The target is a DUF7674 domain-containing protein from Cytophagales.

Target sequence: MKNEISRNELLNILANRIPEARREFMRMPDQLSVAAILNKLFDITASLISQHKFRVVKRCLLVAEDLLKEGDHDIRTSLKTVYMYRLATLLYKRDAQSEFVHFLLPIGLRTEFHRNTYPDE

Starting binder sequence: MDDEEFLDDVEFAIQVLREKIEKLKKKAKGSGNKEEIRKELEEYLEMLEALERELEEDEEEEEED

Co-folded model of the target and the binder:
């Protein structure tokens, strides 16, 4: 019996898992698409990286990992095509910050990062 | 709850960063583009310092038993 995370649960899960961003997620309209919500998650992640708030970045990455594993089809697809695509683009740079964020990637996100960087593999 | 994984990642990253910094220092002593190497070294040293601060803040909390 498989209980997948649905679109209706997404904002609540993000707000609970990332308390530092709770206000931003709780202000979002309930009818937004999964893609719009995951774009917001990326924007928050990227902002936190630029601020060197890596403890909170890790929380963003861990909830994204759980969404990749436990999300419904729409969530899993948007995580790969929106969130991970943009994250791989951001981390393509070879600076110290990007290398450290790469160390924070959980296994599922690291696999998706590799696919976006080396797509024929 | 998630902090243990973060701290483990920090500890591993510090080890890797120190190795990379030493390689950059050796590269800077050789011939080549020293300005680019110096800028890269500065970035890596700044990151190392930030990560070491993350560990120090956790150790201060542990000393309160």
């Amino acid at each position: 019996m498989k209980n997948e995370i649905s679109r209706n649960e997404l904002l609540n899960i993000l707000a609970n898992r990332i308390p530092e961003a709770r206000r931003e997620f709780m202000r979002m309209p309930d009818q937004l698409s999964v893609a719009a919500i995951l774009n917001k998650l990326f924007d928050i992640t990227a902002s936190l990286i630029s601020q060197h708030k890596f403890r909170v970045v890790k929380r963003c990455l861990l909830v994204a990992e759980d969404l990749l594993k436990e999300g419904d089809h729409d969530i899993r697809t948007s995580l790969k095509t929106v969130y991970m695509y943009r994250l791989a683009t951001l981390l393509y740079k070879r600076d110290a910050q990007s290398e450290f964020v790469h160390f924070l990637l959980p296994i599922g996100l690291r696999t998706e990062f590799h696919r976006n960087t080396y797509p024929d593999e | 709850m998630d902090d243990e994984e973060f701290l483990d990642d920090v500890e591993f990253a510090i080890q890797v960063l120190r190795e990379k910094i030493e390689k950059l220092k050796k590269k800077a002593k050789g011939s080549g583009n020293k300005e680019e190497i110096r800028k890269e070294l500065e970035e890596y040293l700044e990151m190392l310092e930030a990560l070491e601060r993350e560990l120090e803040e956790d150790e201060e909390e542990e000393e309160e038993d």

All structures and outcomes here are computed, with binding judged from models of the complex and not from measurement.

## Variant 1: V16K

Val16, in the binder's first helix, rests against the target's Phe103. Changing it to lysine likely favors complex formation, and this variant becomes the current lead.

Lys16 touches the same ring and finds no new partner. The hydrocarbon portion of lysine may cover the ring while its charged tip stays in water, but the contacts alone do not explain the gain.

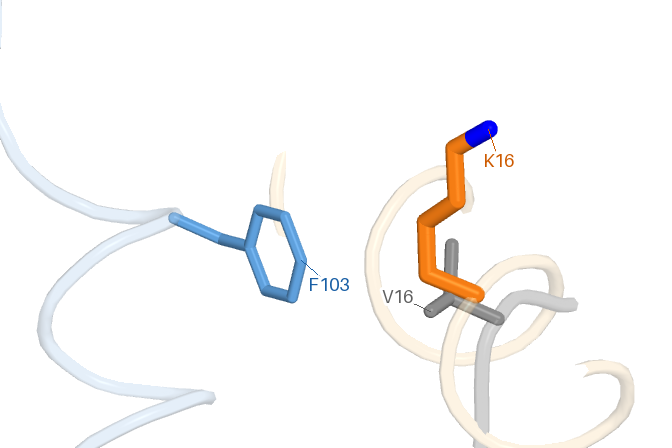
V16K beside the target's Phe103, with the old side chain in gray, the new one in orange and target residues in blue. Each close-up shows one of several predicted models, with close polar atoms joined by dashes; the discussion ignores those that don't recur across predictions.

## Variant 2: D9L, K16A and L51F

In the first helix, Asp9 forms a salt bridge with the target's Lys58 and touches Leu104, while Lys16 meets Phe103. In the second, Leu51 contacts the target's Phe100. The predicted effect of changing all three is a decrease in binding, so the current lead stands.

Leu9 reaches the target's Phe100 and Phe103, Phe51 touches Phe54 and Phe100, and Ala16 loses its hold on the target. The binder settles into a different position, gaining some contacts but losing those of its Val10 and Phe12 and the bridge from its Asp3 to the target's Arg59. The added hydrophobic contact apparently fails to repay these losses, though no single change can be blamed.

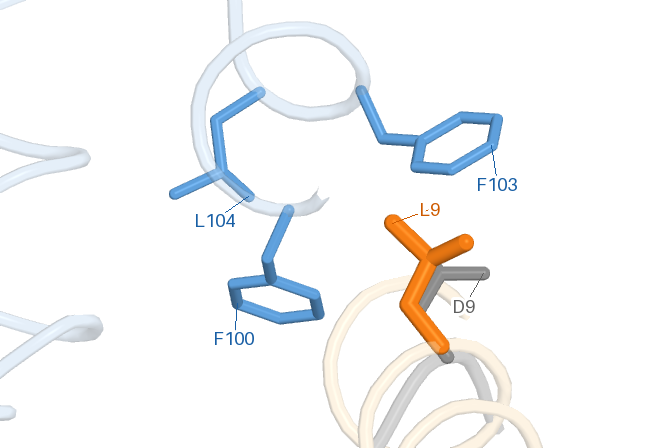
D9L with the target's Phe100, Phe103 and Leu104, the old binder overlaid on the new pose.

## Variant 3: M47S

Met47, in the binder's second helix, lies among the target's Phe54, Ala96, Gln97 and Phe100. Under M47S, the interface is predicted to become much weaker, and the change is discarded.

The model no longer places the binder with any confidence, so no new contacts can be described. Methionine is long, flexible and well suited to a largely nonpolar hollow. The short, polar serine probably leaves that space empty.

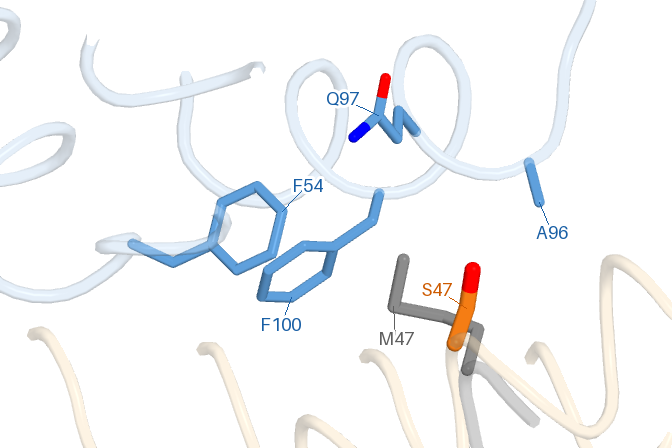
M47S with the target's Phe54, Ala96, Gln97 and Phe100.

## Variant 4: D58L

In the current lead, Asp58 of the second helix only grazes the target's Arg55. After D58L, the binder is expected to show about the same affinity, and the change is not kept.

Leu58 lies against Arg55, whose salt bridge passes from the binder's Glu54 to its Glu61. The arginine seems to exchange one acidic partner for another with little net effect.

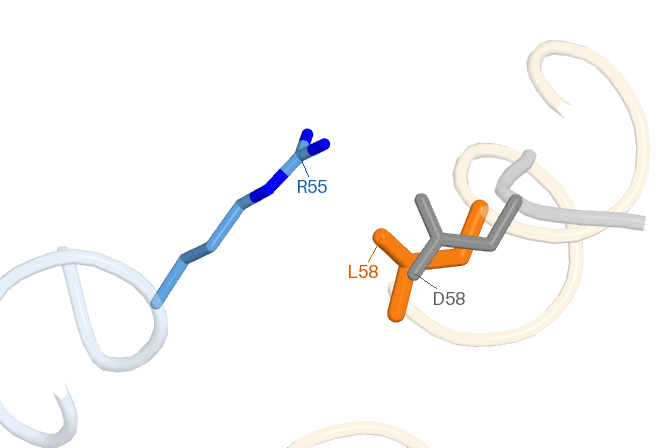
D58L beside the target's Arg55.

## Variant 5: D9R

This change reverses the charge of the binder's Asp9, which pairs with the target's Lys58 and touches Leu104. Predicted affinity falls relative to the current lead, which keeps its aspartate.

Arg9 contacts the target's Phe103 and hydrogen-bonds to its backbone, but it also sits near the like-charged Arg110. The binder shifts, and its Ala13 and Lys16 come away from Phe103. Both variants that remove Asp9 move the binder and fare worse, suggesting that the bridge to Lys58 helps hold the first helix in place.

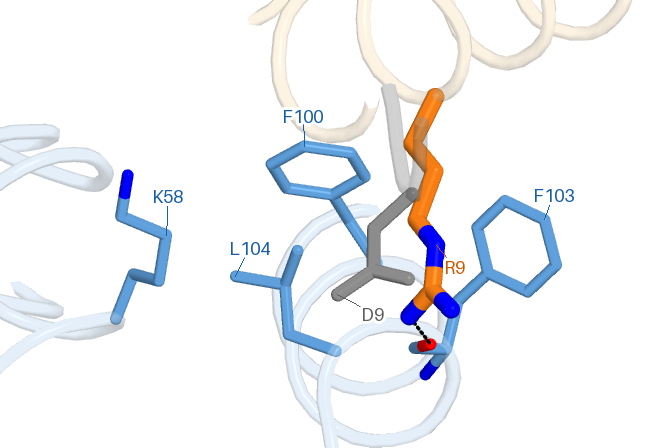
D9R with the target's Lys58, Phe100, Phe103 and Leu104.

## Variant 6: L17F

Leu17, in the binder's first helix, has no consistent contact with the target. L17F likely favors complex formation, and it joins V16K in the current lead.

Phe17 reaches the target's Ala96, Glu99, Phe100 and Phe103. The larger, flat ring probably fills space that leucine left open, burying nonpolar surface beside two aromatic side chains.

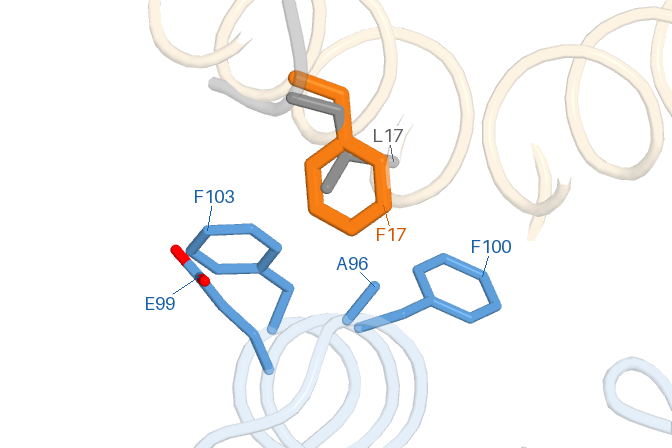
L17F with the target's Ala96, Glu99, Phe100 and Phe103.

## Variant 7: Y44M

Tyr44, in the second helix, lies against the target's Ala96 and Glu99 and hydrogen-bonds to the latter. The computed effect of Y44M is a large decrease in binding, so tyrosine stays.

Met44 merely brushes Ala96. Salt bridges appear from the binder's Glu5 to the target's Lys58 and from its Lys20 to Glu99, but they do not compensate. Methionine has neither a broad ring nor a hydroxyl, and probably leaves this patch poorly covered.

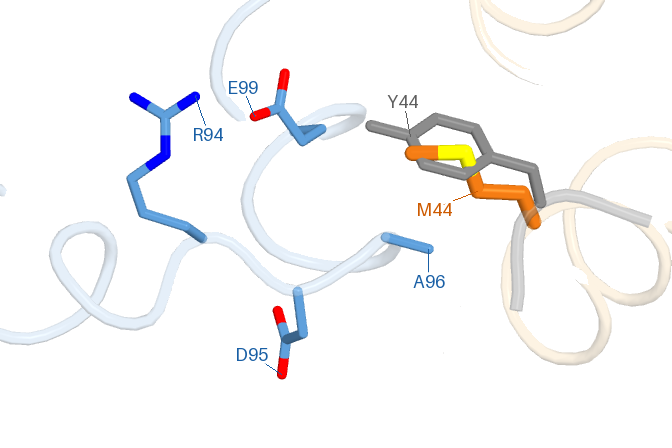
Y44M with the target's Arg94, Asp95, Ala96 and Glu99.

## Variant 8: E5D, F12W and F17M

All three positions are in the binder's first helix. Glu5 lightly touches the target's Lys58 and Leu62, Phe12 meets Phe103, and Phe17 spans Ala96, Glu99, Phe100 and Phe103. With these changes, the modelled interface becomes much weaker, and none is carried forward.

Asp5 stays marginal and Trp12 still meets Phe103, but Met17 retains only Phe100. Losing the ring at position 17 is a plausible cause, given variant 6, although the other two changes may contribute.

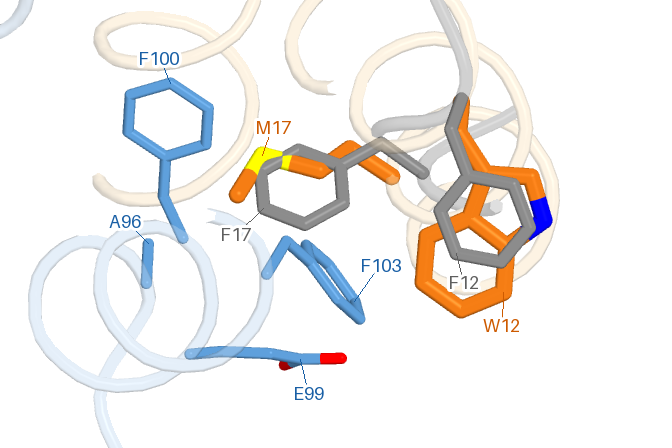
F17M and F12W with the target's Ala96, Glu99, Phe100 and Phe103.

## Variant 9: L51Q

The binder's Leu51 sits against the target's Phe100. After L51Q, the binder is predicted to roughly match the current lead in affinity, and leucine is retained.

Gln51 keeps the contact, so this position seems to tolerate a polar side chain of similar size. Elsewhere, the binder's Glu5 gains a bridge to Lys58 and its Met47 touches Gln97, while Tyr44 loses its contact and hydrogen bond with Glu99. That bond alone may therefore not account for the value of tyrosine in variant 7.

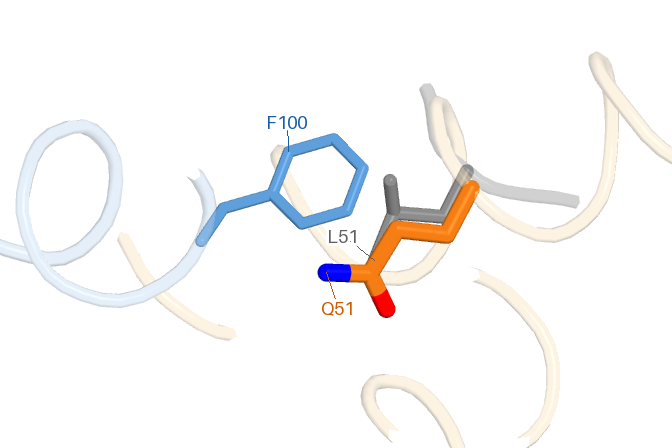
L51Q beside the target's Phe100.

## Variant 10: D3E

Asp3, near the start of the first helix, forms salt bridges with the target's Arg55 and Arg59. For the D3E variant, predicted affinity stays about level, and the current lead is unchanged.

Glu3 pairs only with Arg55. A negative charge near these arginines may matter more than its exact reach.

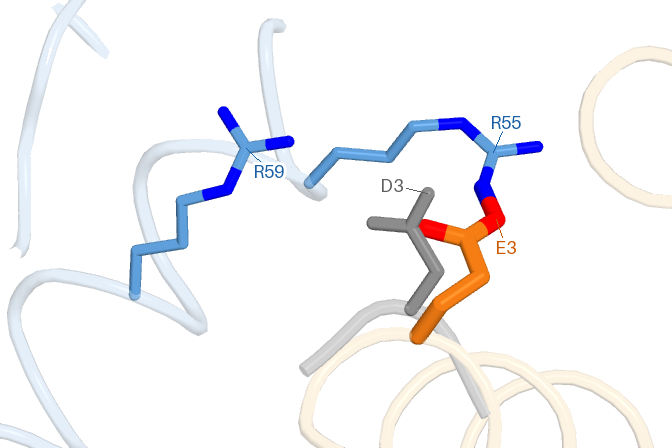
D3E with the target's Arg55 and Arg59.

## Variant 11: D2E

The binder's neighboring Asp2 touches the target's Leu62. D2E likely leaves complex formation essentially unaffected and is not adopted.

Glu2 keeps that contact and extends to a salt bridge with the target's Arg17. Ion pairs at an exposed helix end often contribute little because water competes for both charges, which may be the case here.

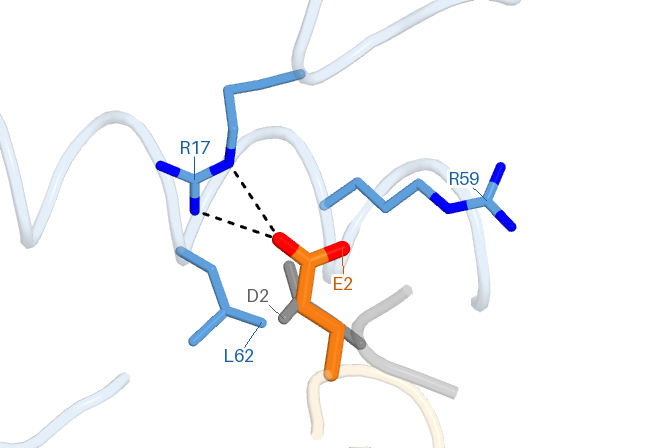
D2E with the target's Arg17, Arg59 and Leu62.

## Variant 12: M1Y

Met1, just ahead of the binder's first helix, contacts the target's Arg59. The predicted change in binding for M1Y is negligible, and methionine stays.

Tyr1 makes no lasting contact with the target. Since the old contact disappears at no evident cost, this terminal residue probably contributes little.

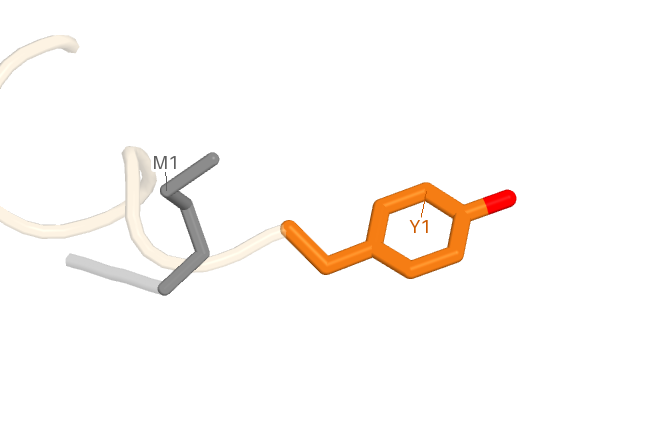
M1Y with the old binder overlaid on the new pose and no target residue near enough to draw.

## Variant 13: E54D

Glu54, in the binder's second helix, forms a salt bridge with the target's Arg55. Under E54D, the interface is expected to become weaker, so the change is dropped.

Asp54 carries the same charge but is one methylene shorter and scarcely reaches the arginine. Length appears to matter here. Variant 4 lost the same bridge without a penalty, but there the binder's Glu61 supplied a replacement.

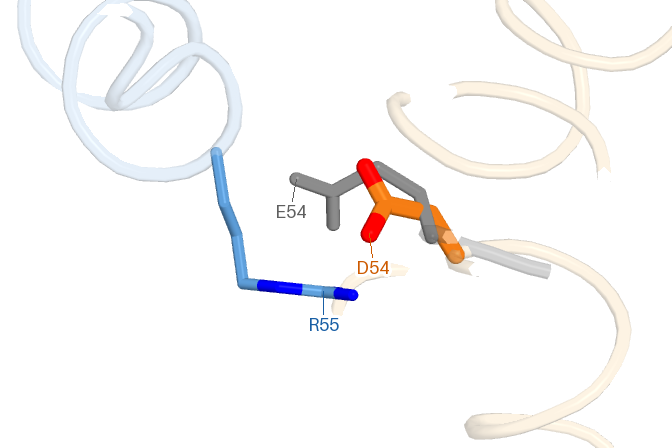
E54D beside the target's Arg55.

## Variant 14: K23E, E43D and A50E

Lys23 in the first helix and Ala50 in the second have no regular contact with the target, while Glu43, also in the second, skims the target's Asp95 and Ala96. After these changes, the binder shows a predicted gain in affinity, and all three enter the current lead.

Asp43 sits against Ala96 and hydrogen-bonds to its backbone. Glu50 contacts and hydrogen-bonds to the target's His52, the binder's Met47 touches Gln97, and Glu23 remains out of contact. The new hydrogen bonds may secure the second helix to target loop and helix residues around Met47, but the credit cannot be divided among the changes.

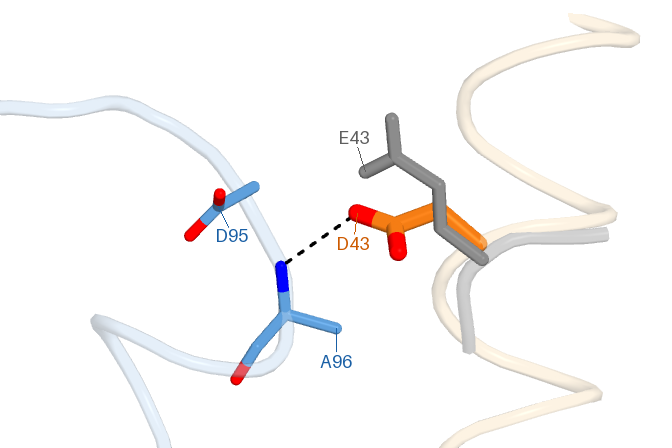
E43D with the target's Asp95 and Ala96.

## Variant 15: D2E

D2E now enters the updated lead, where the binder's Asp2 touches the target's Arg59 and Leu62. Its predicted affinity stays about level, and aspartate is kept.

Glu2 bridges to the target's Arg17 and Arg59 while still touching Leu62. As in variant 11, extra ion pairs at this end of the helix seem to add little.

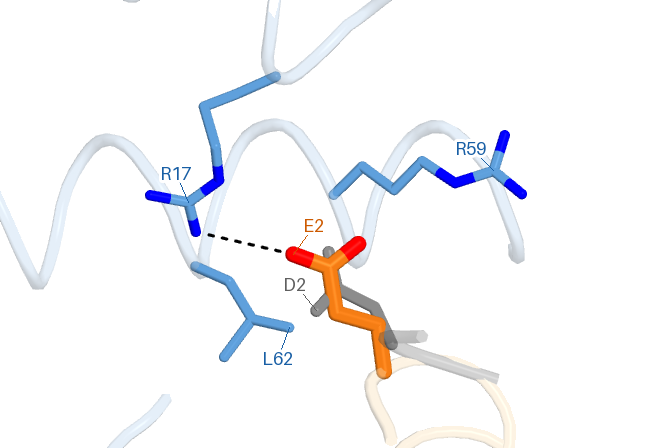
D2E in the updated lead, with the target's Arg17, Arg59 and Leu62.

## Variant 16: F12L, F17W and E50A

The binder's Phe12 meets the target's Phe103, its Phe17 covers Ala96, Glu99, Phe100 and Phe103, and its Glu50 hydrogen-bonds to His52. Together, these changes likely disfavor complex formation strongly, and the current lead stands.

Leu12 still touches Phe103, but Trp17 keeps only Glu99 and Phe100, and Ala50 loses His52. The binder's Val10, Tyr44 and Met47 also give up contacts, while Asp3 and Asp9 gain some. Tryptophan may be too bulky for the space that phenylalanine fills, though its effect cannot be separated from the other changes.

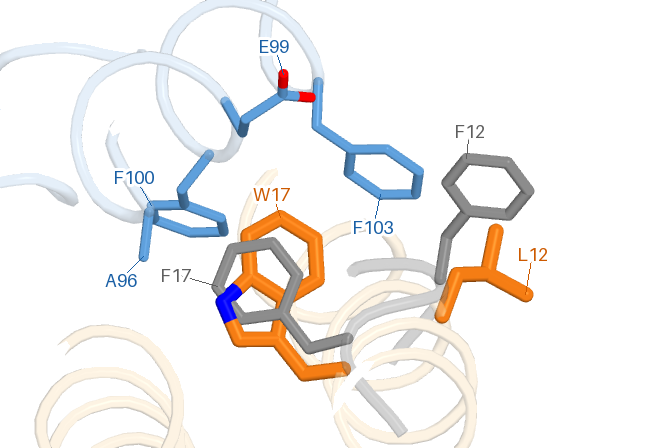
F17W and F12L with the target's Ala96, Glu99, Phe100 and Phe103.

## The final design

The best design overall is variant 14, carrying V16K, L17F, K23E, E43D and A50E. Its interface is modelled with confidence, and it is predicted to bind far better than the starting binder.

Final sequence: MDDEEFLDDVEFAIQKFREKIEELKKKAKGSGNKEEIRKELEDYLEMLEELERELEEDEEEEEED

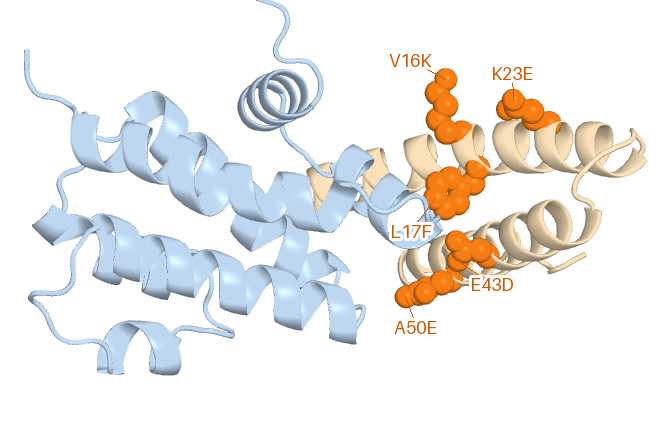
The final complex, with the target in pale blue, the binder in pale orange and the side chains that differ from the start as orange spheres.

## What the target asks of a binder

The predictions favor close nonpolar coverage of the target's Phe54, Ala96, Phe100 and Phe103. On the binder, that means a long hydrophobic side chain such as methionine at 47, tyrosine at 44 and phenylalanine at 17, with lysine preferred to valine at 16. Phe6, Val10, Phe12 and Ala13 complete this surface, though none was changed on its own.

Around that core, the predictions favor acidic side chains of suitable reach: Asp9 for the target's Lys58 and Glu54 for its Arg55. The binder's Asp43 and Glu50 add hydrogen bonds to Ala96 and His52, but their benefit was seen only together with K23E. Binder positions 1, 2, 3, 51 and 58 tolerate the changes tried without gaining from them.

The changes to avoid, by these predictions, are a small polar residue at 47, loss of the ring at 44, a positive charge at 9 and a shorter acid at 54. Methionine and tryptophan at 17 are also suspect, although each was tried only alongside other changes.